Client: The target is a PhiE125 gp8 family phage protein from Hyphomonadaceae.

Target sequence: MNNLTVISPPDGEALSLGAAKDYLRIGHAGEDELVTGLIASARARLEAETGLALLTRTVKRWFDRWPSGVTRTGMRLVPGPASALVSVETVDADGAAQLYTARFALSGGRLVALPSIPPGGNADVTFVTGFGAAADVPEDLVQALKRLVLAAYRRERGEALPDEVRDILAARRERRL

Starting binder: SSEEIKRNIKATIEAMVAVNEEILKLVIKASEGDSPEIRQRIAELEDILEIKHKILKILVRMQ

In silico complex, binder last:
Amino acid sequence: MNNLTVISPPDGEALSLGAAKDYLRIGHAGEDELVTGLIASARARLEAETGLALLTRTVKRWFDRWPSGVTRTGMRLVPGPASALVSVETVDADGAAQLYTARFALSGGRLVALPSIPPGGNADVTFVTGFGAAADVPEDLVQALKRLVLAAYRRERGEALPDEVRDILAARRERRL
Amino acid sequence: SSEEIKRNIKATIEAMVAVNEEILKLVIKASEGDSPEIRQRIAELEDILEIKHKILKILVRMQ
Repeated sequence: MNNLTVISPPDGEALSLGAAKDYLRIGHAGEDELVTGLIASARARLEAETGLALLTRTVKRWFDRWPSGVTRTGMRLVPGPASALVSVETVDADGAAQLYTARFALSGGRLVALPSIPPGGNADVTFVTGFGAAADVPEDLVQALKRLVLAAYRRERGEALPDEVRDILAARRERRL
Repeated sequence: SSEEIKRNIKATIEAMVAVNEEILKLVIKASEGDSPEIRQRIAELEDILEIKHKILKILVRMQ
């Protein structure tokens, strides 16, 4: 199911190659390609576990029906943190697209219908999400990235996350519900 | 060969990224209406990641 499309992907990663190499204590360039790949893998895992976008991007999500919270306390947009609503578009029974952006607000990462959900019961919601540039990513998430890269680089046994990483991800995961 | 090992490392990492991107899509779908089918698919993908992580560790050690 393709319920999430990245419209405008970010450039680069929240954890730089240099910062990762400093953390790994690597002083040469012979493993740059490996470490670059480990950074991408760590980021993808962290984003999946937390429902967060580290670097800012524009995404589109399809809702085949509105979640019940959108008319009350608002619906938290995932991936988060959502900072700007670009559009809300529905498709009517005739297949025609209708724009309802003005009937929604984004407040604290939550999408709120004002005063009520538009007809159709479906929507394409386009929004800006992420913390910003690499410097804007919270330090606990950057630390989790570093630790994930270290675990992969040192070839630790098993699939278990280091305890500290597990705790950070668990705290962030609670916000998805 | 050393070059074959490097290609396999790259392919394994790319596969892990793709699987994690799919998990995110399923987690989003579950937030809209959870179901046993969605949870089962996420669990299957997490098992695949576990296997690929073990393979990656072996390949990196061989390098």

Consultant: All structures and binding outcomes here are computed rather than measured.

Client: I only have budget for changes that improve binding. Does E32Y qualify?

Consultant: It doesn't; predicted binding falls sharply. Glu32, on the binder's first helix, forms a salt bridge with target Arg61 and rests against target Phe63. With tyrosine, no reliable binding arrangement emerges. An aromatic ring apparently cannot replace the negative charge.

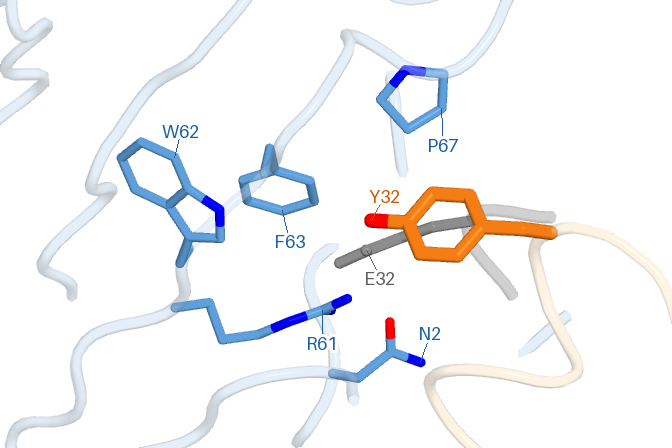
E32Y near target Arg61 and Phe63, with the old side chain gray, the new one orange and target residues blue. Dashes in these pictures mark polar contacts in a single prediction; the description keeps to bonds found in a majority of the models.

Client: Where does E50Q+K57Y stand against the starting design?

Consultant: Far behind in predicted binding. Both positions are on the binder's second helix, where Glu50 has no stable target contact and Lys57 lies against target Arg155. The design removes two charges, adds a bulky ring and has no dependable placement. Either change could be responsible.

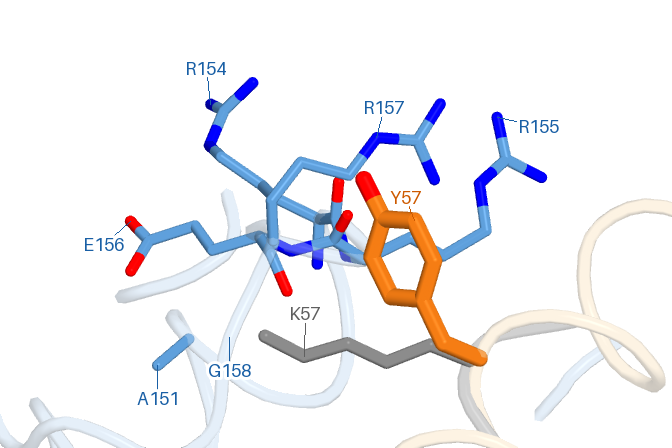
K57Y overlaid on the earlier pose, near target Arg155 and Arg157.

Client: Would K54P+R61K leave binding unaffected?

Consultant: No, predicted binding drops steeply, and the docking becomes uncertain. Binder Lys54 has no lasting target contact, though proline could disturb its helix. Binder Arg61 sits near the positive target Arg155, and lysine retains that like charge. Their effects can't be separated.

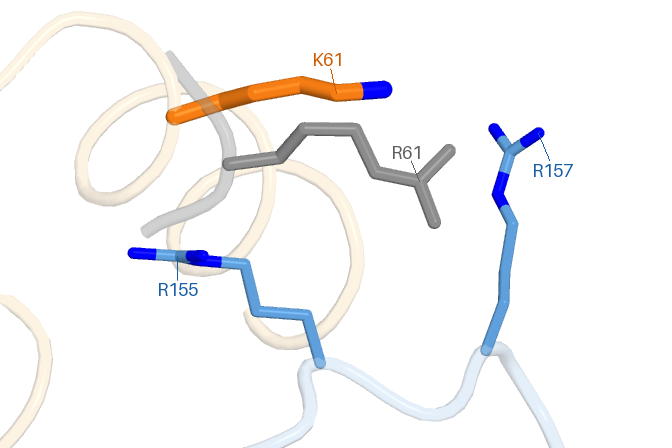
R61K near target Arg155 and Arg157.

Client: Does E22N+I51M improve binding?

Consultant: Yes, it is predicted to. Neither binder position, 22 on the first helix or 51 on the second, touches the target consistently before or after, so contacts don't explain the gain. Both changes carry forward into the working design.

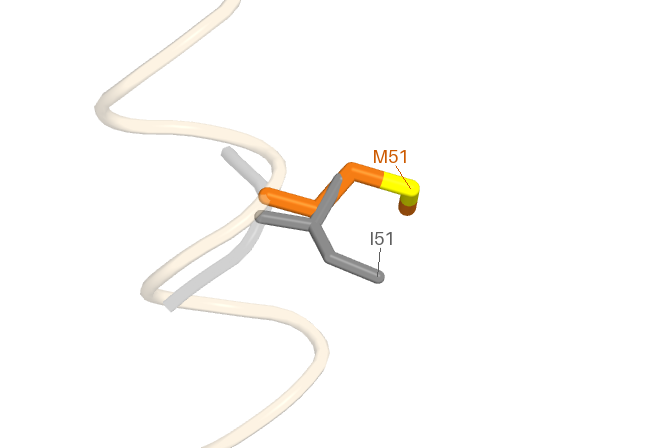
I51M, with no target residue close enough to draw.

Client: Does I13D+E46N earn a place in my budget?

Consultant: It doesn't; computed binding goes far down, with no clear docking. Binder Ile13 lies against Gly37 on a target helix, while binder Glu46 has no regular partner here. Glycine leaves room for a nonpolar side chain to nestle in, and burying aspartate there would probably be costly. Asn46 may also contribute.

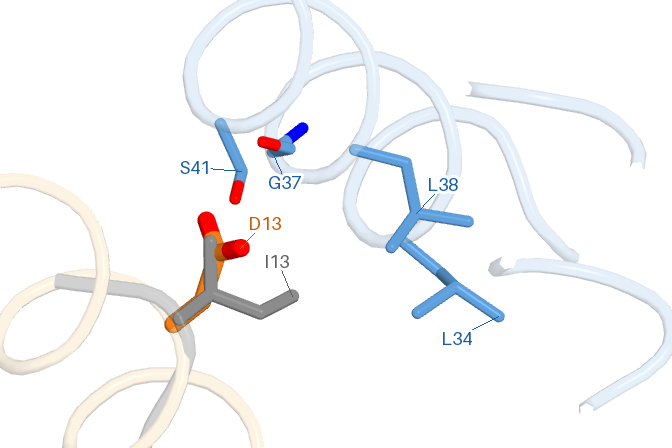
I13D overlaid on the earlier pose, near target Leu34, Gly37 and Leu38.

Client: How does I28E+E50Q compare with the working design?

Consultant: It is predicted to trail badly, without a settled position on the target. Binder Ile28 touches target Val78, a nonpolar contact ill suited to glutamate. Binder Glu50 still lacks a steady contact, but E50Q also appeared in an earlier large loss, so I can't blame position 28 alone.

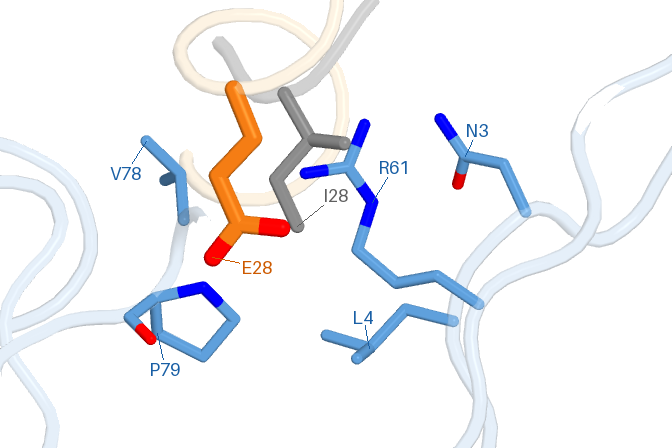
I28E overlaid on the earlier pose, near target Leu4, Arg61 and Val78.

Client: Is it true that V27R would make no difference?

Consultant: No, predicted binding rises greatly. Val27, on the binder's first helix, only grazes target Ala48, whereas arginine hydrogen-bonds to that residue's backbone. Its long, positive side chain plausibly suits the carbonyls exposed near the end of this target helix. Binder Glu50 also comes to rest against target Glu159, despite their like charges. V27R joins the working design.

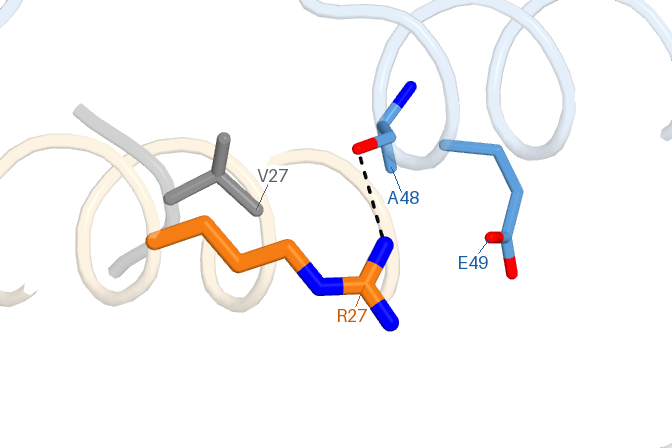
V27R near target Ala48 and Glu49.

Client: Does E50W strengthen binding?

Consultant: No, it weakens predicted binding. In the working design, binder Glu50 lies against target Glu159 and hydrogen-bonds to its backbone. Tryptophan touches target Gly158 instead. It removes the like-charge pairing, but losing the hydrogen bond may cost more.

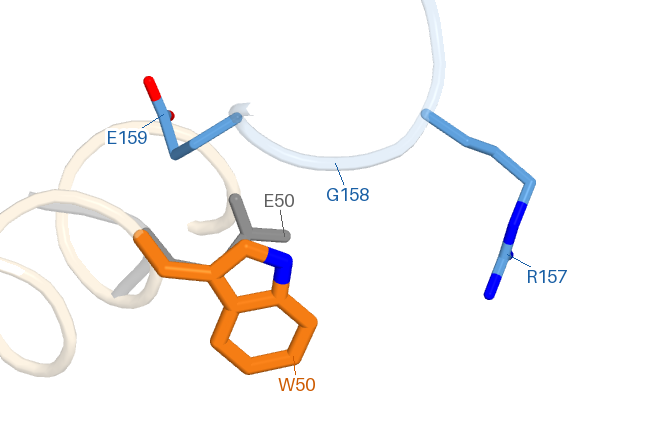
E50W near target Arg157, Gly158 and Glu159.

Client: Is M16I+K25R worth my budget?

Consultant: It is; predicted binding goes up. Binder position 16 just brushes target Ser41 with either side chain. Binder Lys25 hydrogen-bonds to target Asn2 and Asn3 and touches Leu4. Arg25 gives up Asn2, keeps the backbone hydrogen bond with Asn3, rests against that residue and bonds to the backbone of Leu4. Binder Asn20 and Arg27 also gain packing on target Ala48 and Glu49, respectively. Arginine's hydrogen-bond donors may suit the target's N-terminal segment, though neither change is isolated. Both are kept.

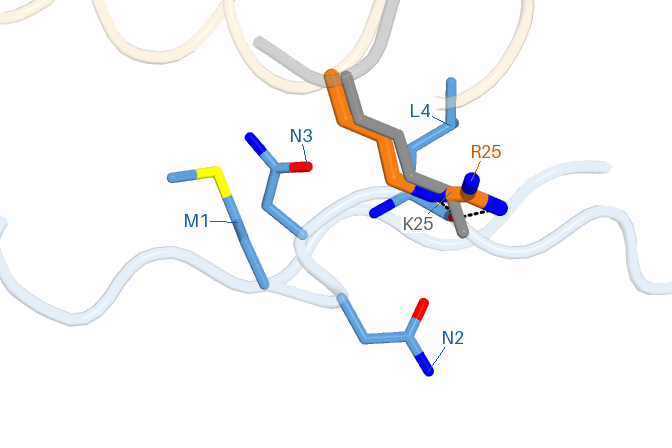
K25R near target Met1, Asn2, Asn3 and Leu4.

Client: Where does M51T+I58R stand?

Consultant: About level with the working design in predicted binding. These positions on the binder's second helix have no persistent target contact before or after, which may be why polar residues are tolerated. Binder Arg27 loses its hydrogen bond and packing with target Glu49, but also its proximity to the positive target Arg173. Neither change is kept.

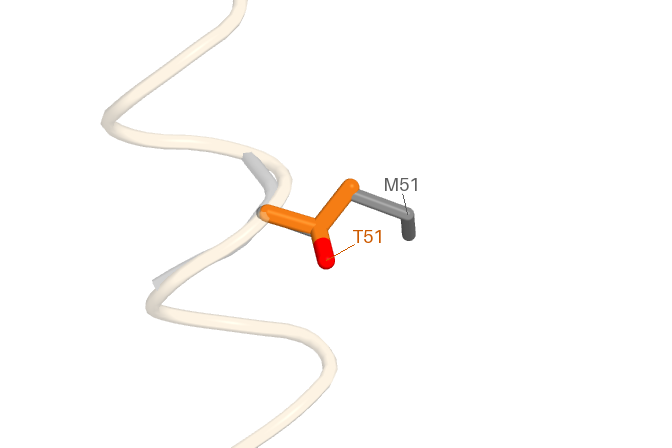
M51T, with no target residue close enough to draw.

Client: Would E21Q+S31L leave binding as it is?

Consultant: No, computed binding drops heavily, and the binder docks differently. Binder position 21 has no firm target contact either way. Ser31, late in the first helix, sits against target Arg176, a contact Leu31 lacks. This pair alone doesn't show which change shifts the binder.

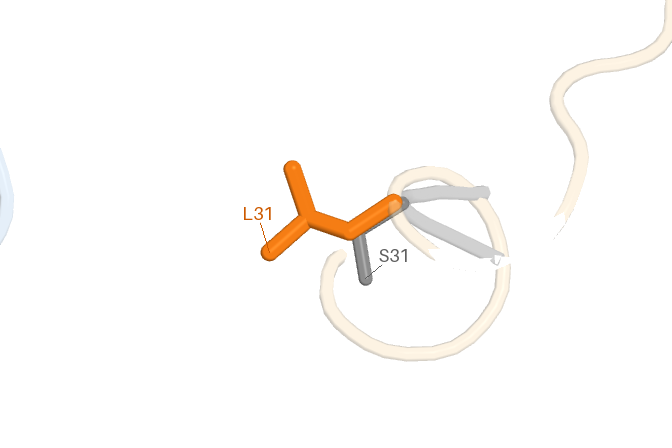
S31L with the old binder overlaid on the variant's pose and no target residue close enough to draw.

Client: Does S31L+Q40E improve binding?

Consultant: No, predicted binding is much worse. Binder Gln40, on the second helix, has no regular target contact, while Ser31 touches target Arg176. With both replaced, no convincing complex forms. Suspicion falls on Leu31, shared with the previous design.

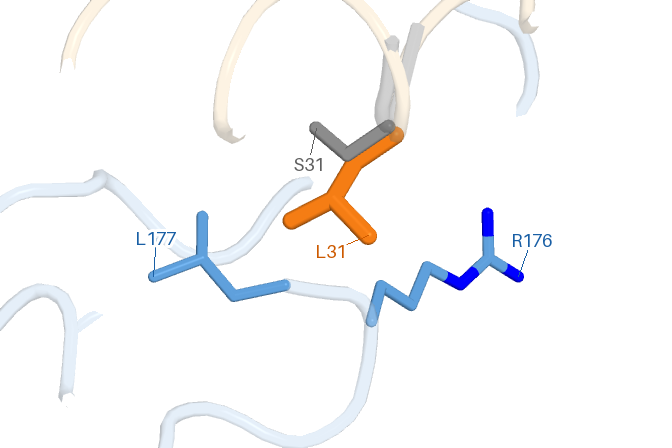
S31L overlaid on the earlier pose, near target Arg176 and Leu177.

Client: Does S31L alone qualify for the budget?

Consultant: It doesn't; predicted binding again falls sharply, with no reliable docking. Leucine is therefore enough for a large loss without either accompanying change. I infer that the space beside target Arg176 suits a small polar side chain better than a larger, greasy one.

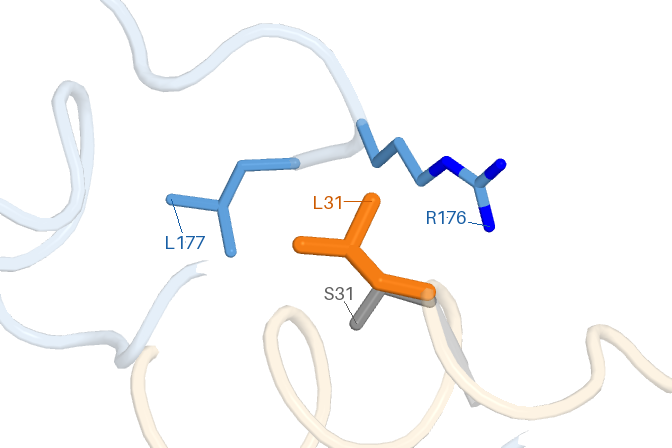
S31L alone, overlaid on the earlier pose beside target Arg176 and Leu177.

Client: Where does R25Q+K29R rank against the working design?

Consultant: Behind it in predicted binding. Like Arg25, binder Gln25 hydrogen-bonds to the backbone at target Asn3 and Leu4, and it adds a bond to Asn2. Binder position 29 moves from target Met1 to Asn3, and binder Ile28 picks up target Leu4. However, binder Asn20 loses target Ala48, and binder Arg27 loses its hydrogen bond and packing with target Glu49. The local gains may come at the expense of the fit along the target helix.

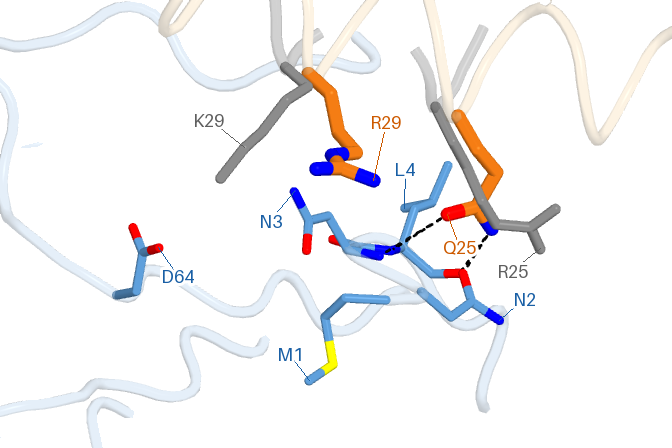
R25Q+K29R near target Met1, Asn2, Asn3 and Leu4.

Client: Is binding indifferent to E32L+E50A?

Consultant: No, it is predicted to drop greatly, and the binder's placement becomes uncertain. Leucine cannot make binder Glu32's salt bridge with target Arg61, and alanine shortens the side chain that rests on target Glu159. Replacing either glutamate alone was unfavorable in earlier designs, so both could matter.

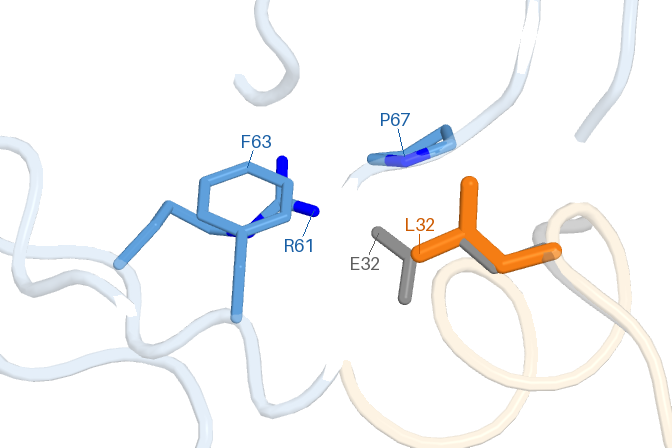
E32L overlaid on the earlier pose, near target Arg61 and Phe63.

Client: Does I9R+L26H help binding?

Consultant: No, predicted binding is far weaker, with no trustworthy arrangement. On the binder's first helix, Ile9 only skims target Leu34, and Leu26 only skims target Met1. Such light contacts don't explain the loss. Polar replacements might disturb the binder's own packing.

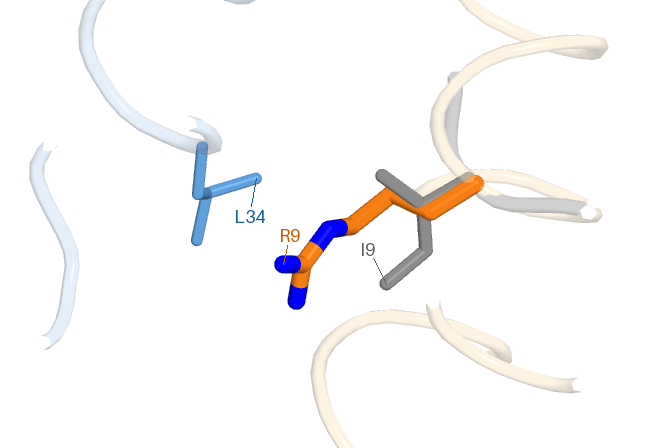
I9R overlaid on the earlier pose, near target Leu34.

Client: Should I spend my budget on R27H+V60E?

Consultant: No; predicted binding goes far down. Binder Arg27 hydrogen-bonds to the backbone of target Ala48 and Glu49, forms a salt bridge with Glu49 and touches target Leu177. Histidine, shorter and mostly neutral, holds no stable contact. Binder Val60 lies against target Leu34 and Arg155, whereas Glu60 meets target Ile7 and pairs with target Lys60 as the binder docks differently. That new salt bridge apparently doesn't offset the losses, and either change could drive the shift.

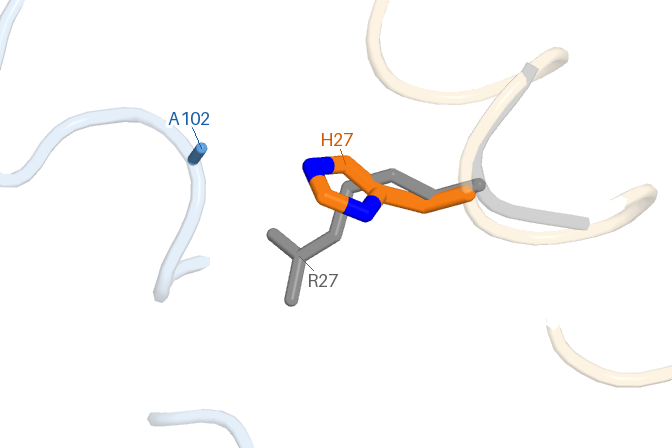
R27H near target Ala102, with the old binder overlaid on the variant's pose.

Client: How does K57A+R61G stand relative to the working design?

Consultant: Roughly level in predicted binding. Binder Lys57 and Arg61 both lean on target Arg155. Ala57 keeps that contact, while Gly61 hardly reaches it. Binder Lys54 moves near the positive target Arg157, and binder Arg27 loses its hydrogen bond to target Glu49 and its proximity to target Arg173. These long side chains near the binder's end seem dispensable, but the working design stays as it is.

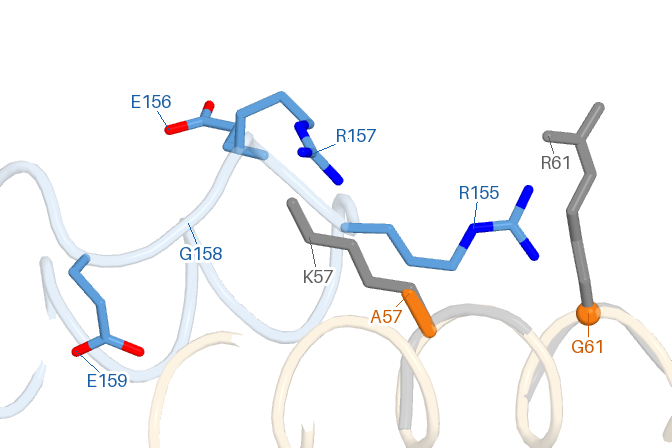
K57A+R61G near the target loop from Arg155 to Glu159.

Client: Would K54R+K57P leave binding unaffected?

Consultant: Yes, essentially unaffected in the prediction, so neither is kept. Binder position 54 remains without a steady contact, and Pro57 touches target Arg155 as lysine does. Proline usually disrupts helices, but may be tolerable this near the chain's end.

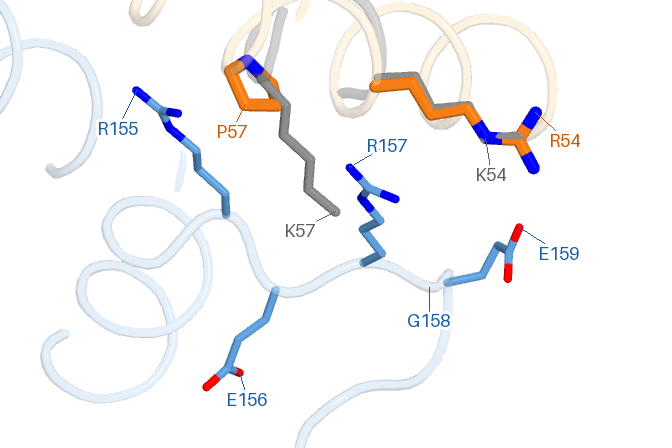
K54R+K57P near the target loop from Arg155 to Glu159.

Client: Which design is best overall?

Consultant: The one carrying M16I+E22N+K25R+V27R+I51M. Its predicted binding is far better than the start's, and its interface is modelled with confidence.

Final binder: SSEEIKRNIKATIEAIVAVNENILRLRIKASEGDSPEIRQRIAELEDILEMKHKILKILVRMQ

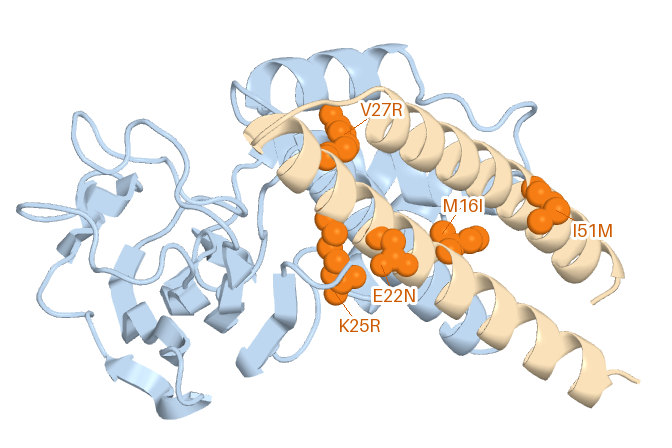
The final complex, with the target pale blue, the binder pale orange and side chains that differ from the start as orange spheres.

Client: What does this target want from a binder?

Consultant: The predictions favor an interface carried mainly by the binder's first helix. Nonpolar Ile13, Val17, Leu24 and Ile28 cover target Gly37, Ala40, Ala44, Ala48, Leu4 and Val78, while binder Asn20 lies against target Ala44, Arg45 and Ala48.

The clearest preferences, each supported by a single change, are arginine at binder position 27 for target Ala48 and Glu49, a small serine at 31 beside target Arg176, and glutamate at 32 for target Arg61. Arginine at 25 also looks favorable for the target's N-terminal backbone, though that evidence comes from paired changes.

On the binder's second helix, the predictions favor keeping Glu50 by target Glu159 and a nonpolar Val60 by target Leu34. Binder positions 51, 57, 58 and 61 tolerate some replacements.

They argue against leucine at 31, an uncharged residue at 32 and tryptophan at 50. Less certainly, because the changes came in pairs, they also argue against acidic residues at 13, 28 and 60, polar ones at 9 and 26, and proline at 54.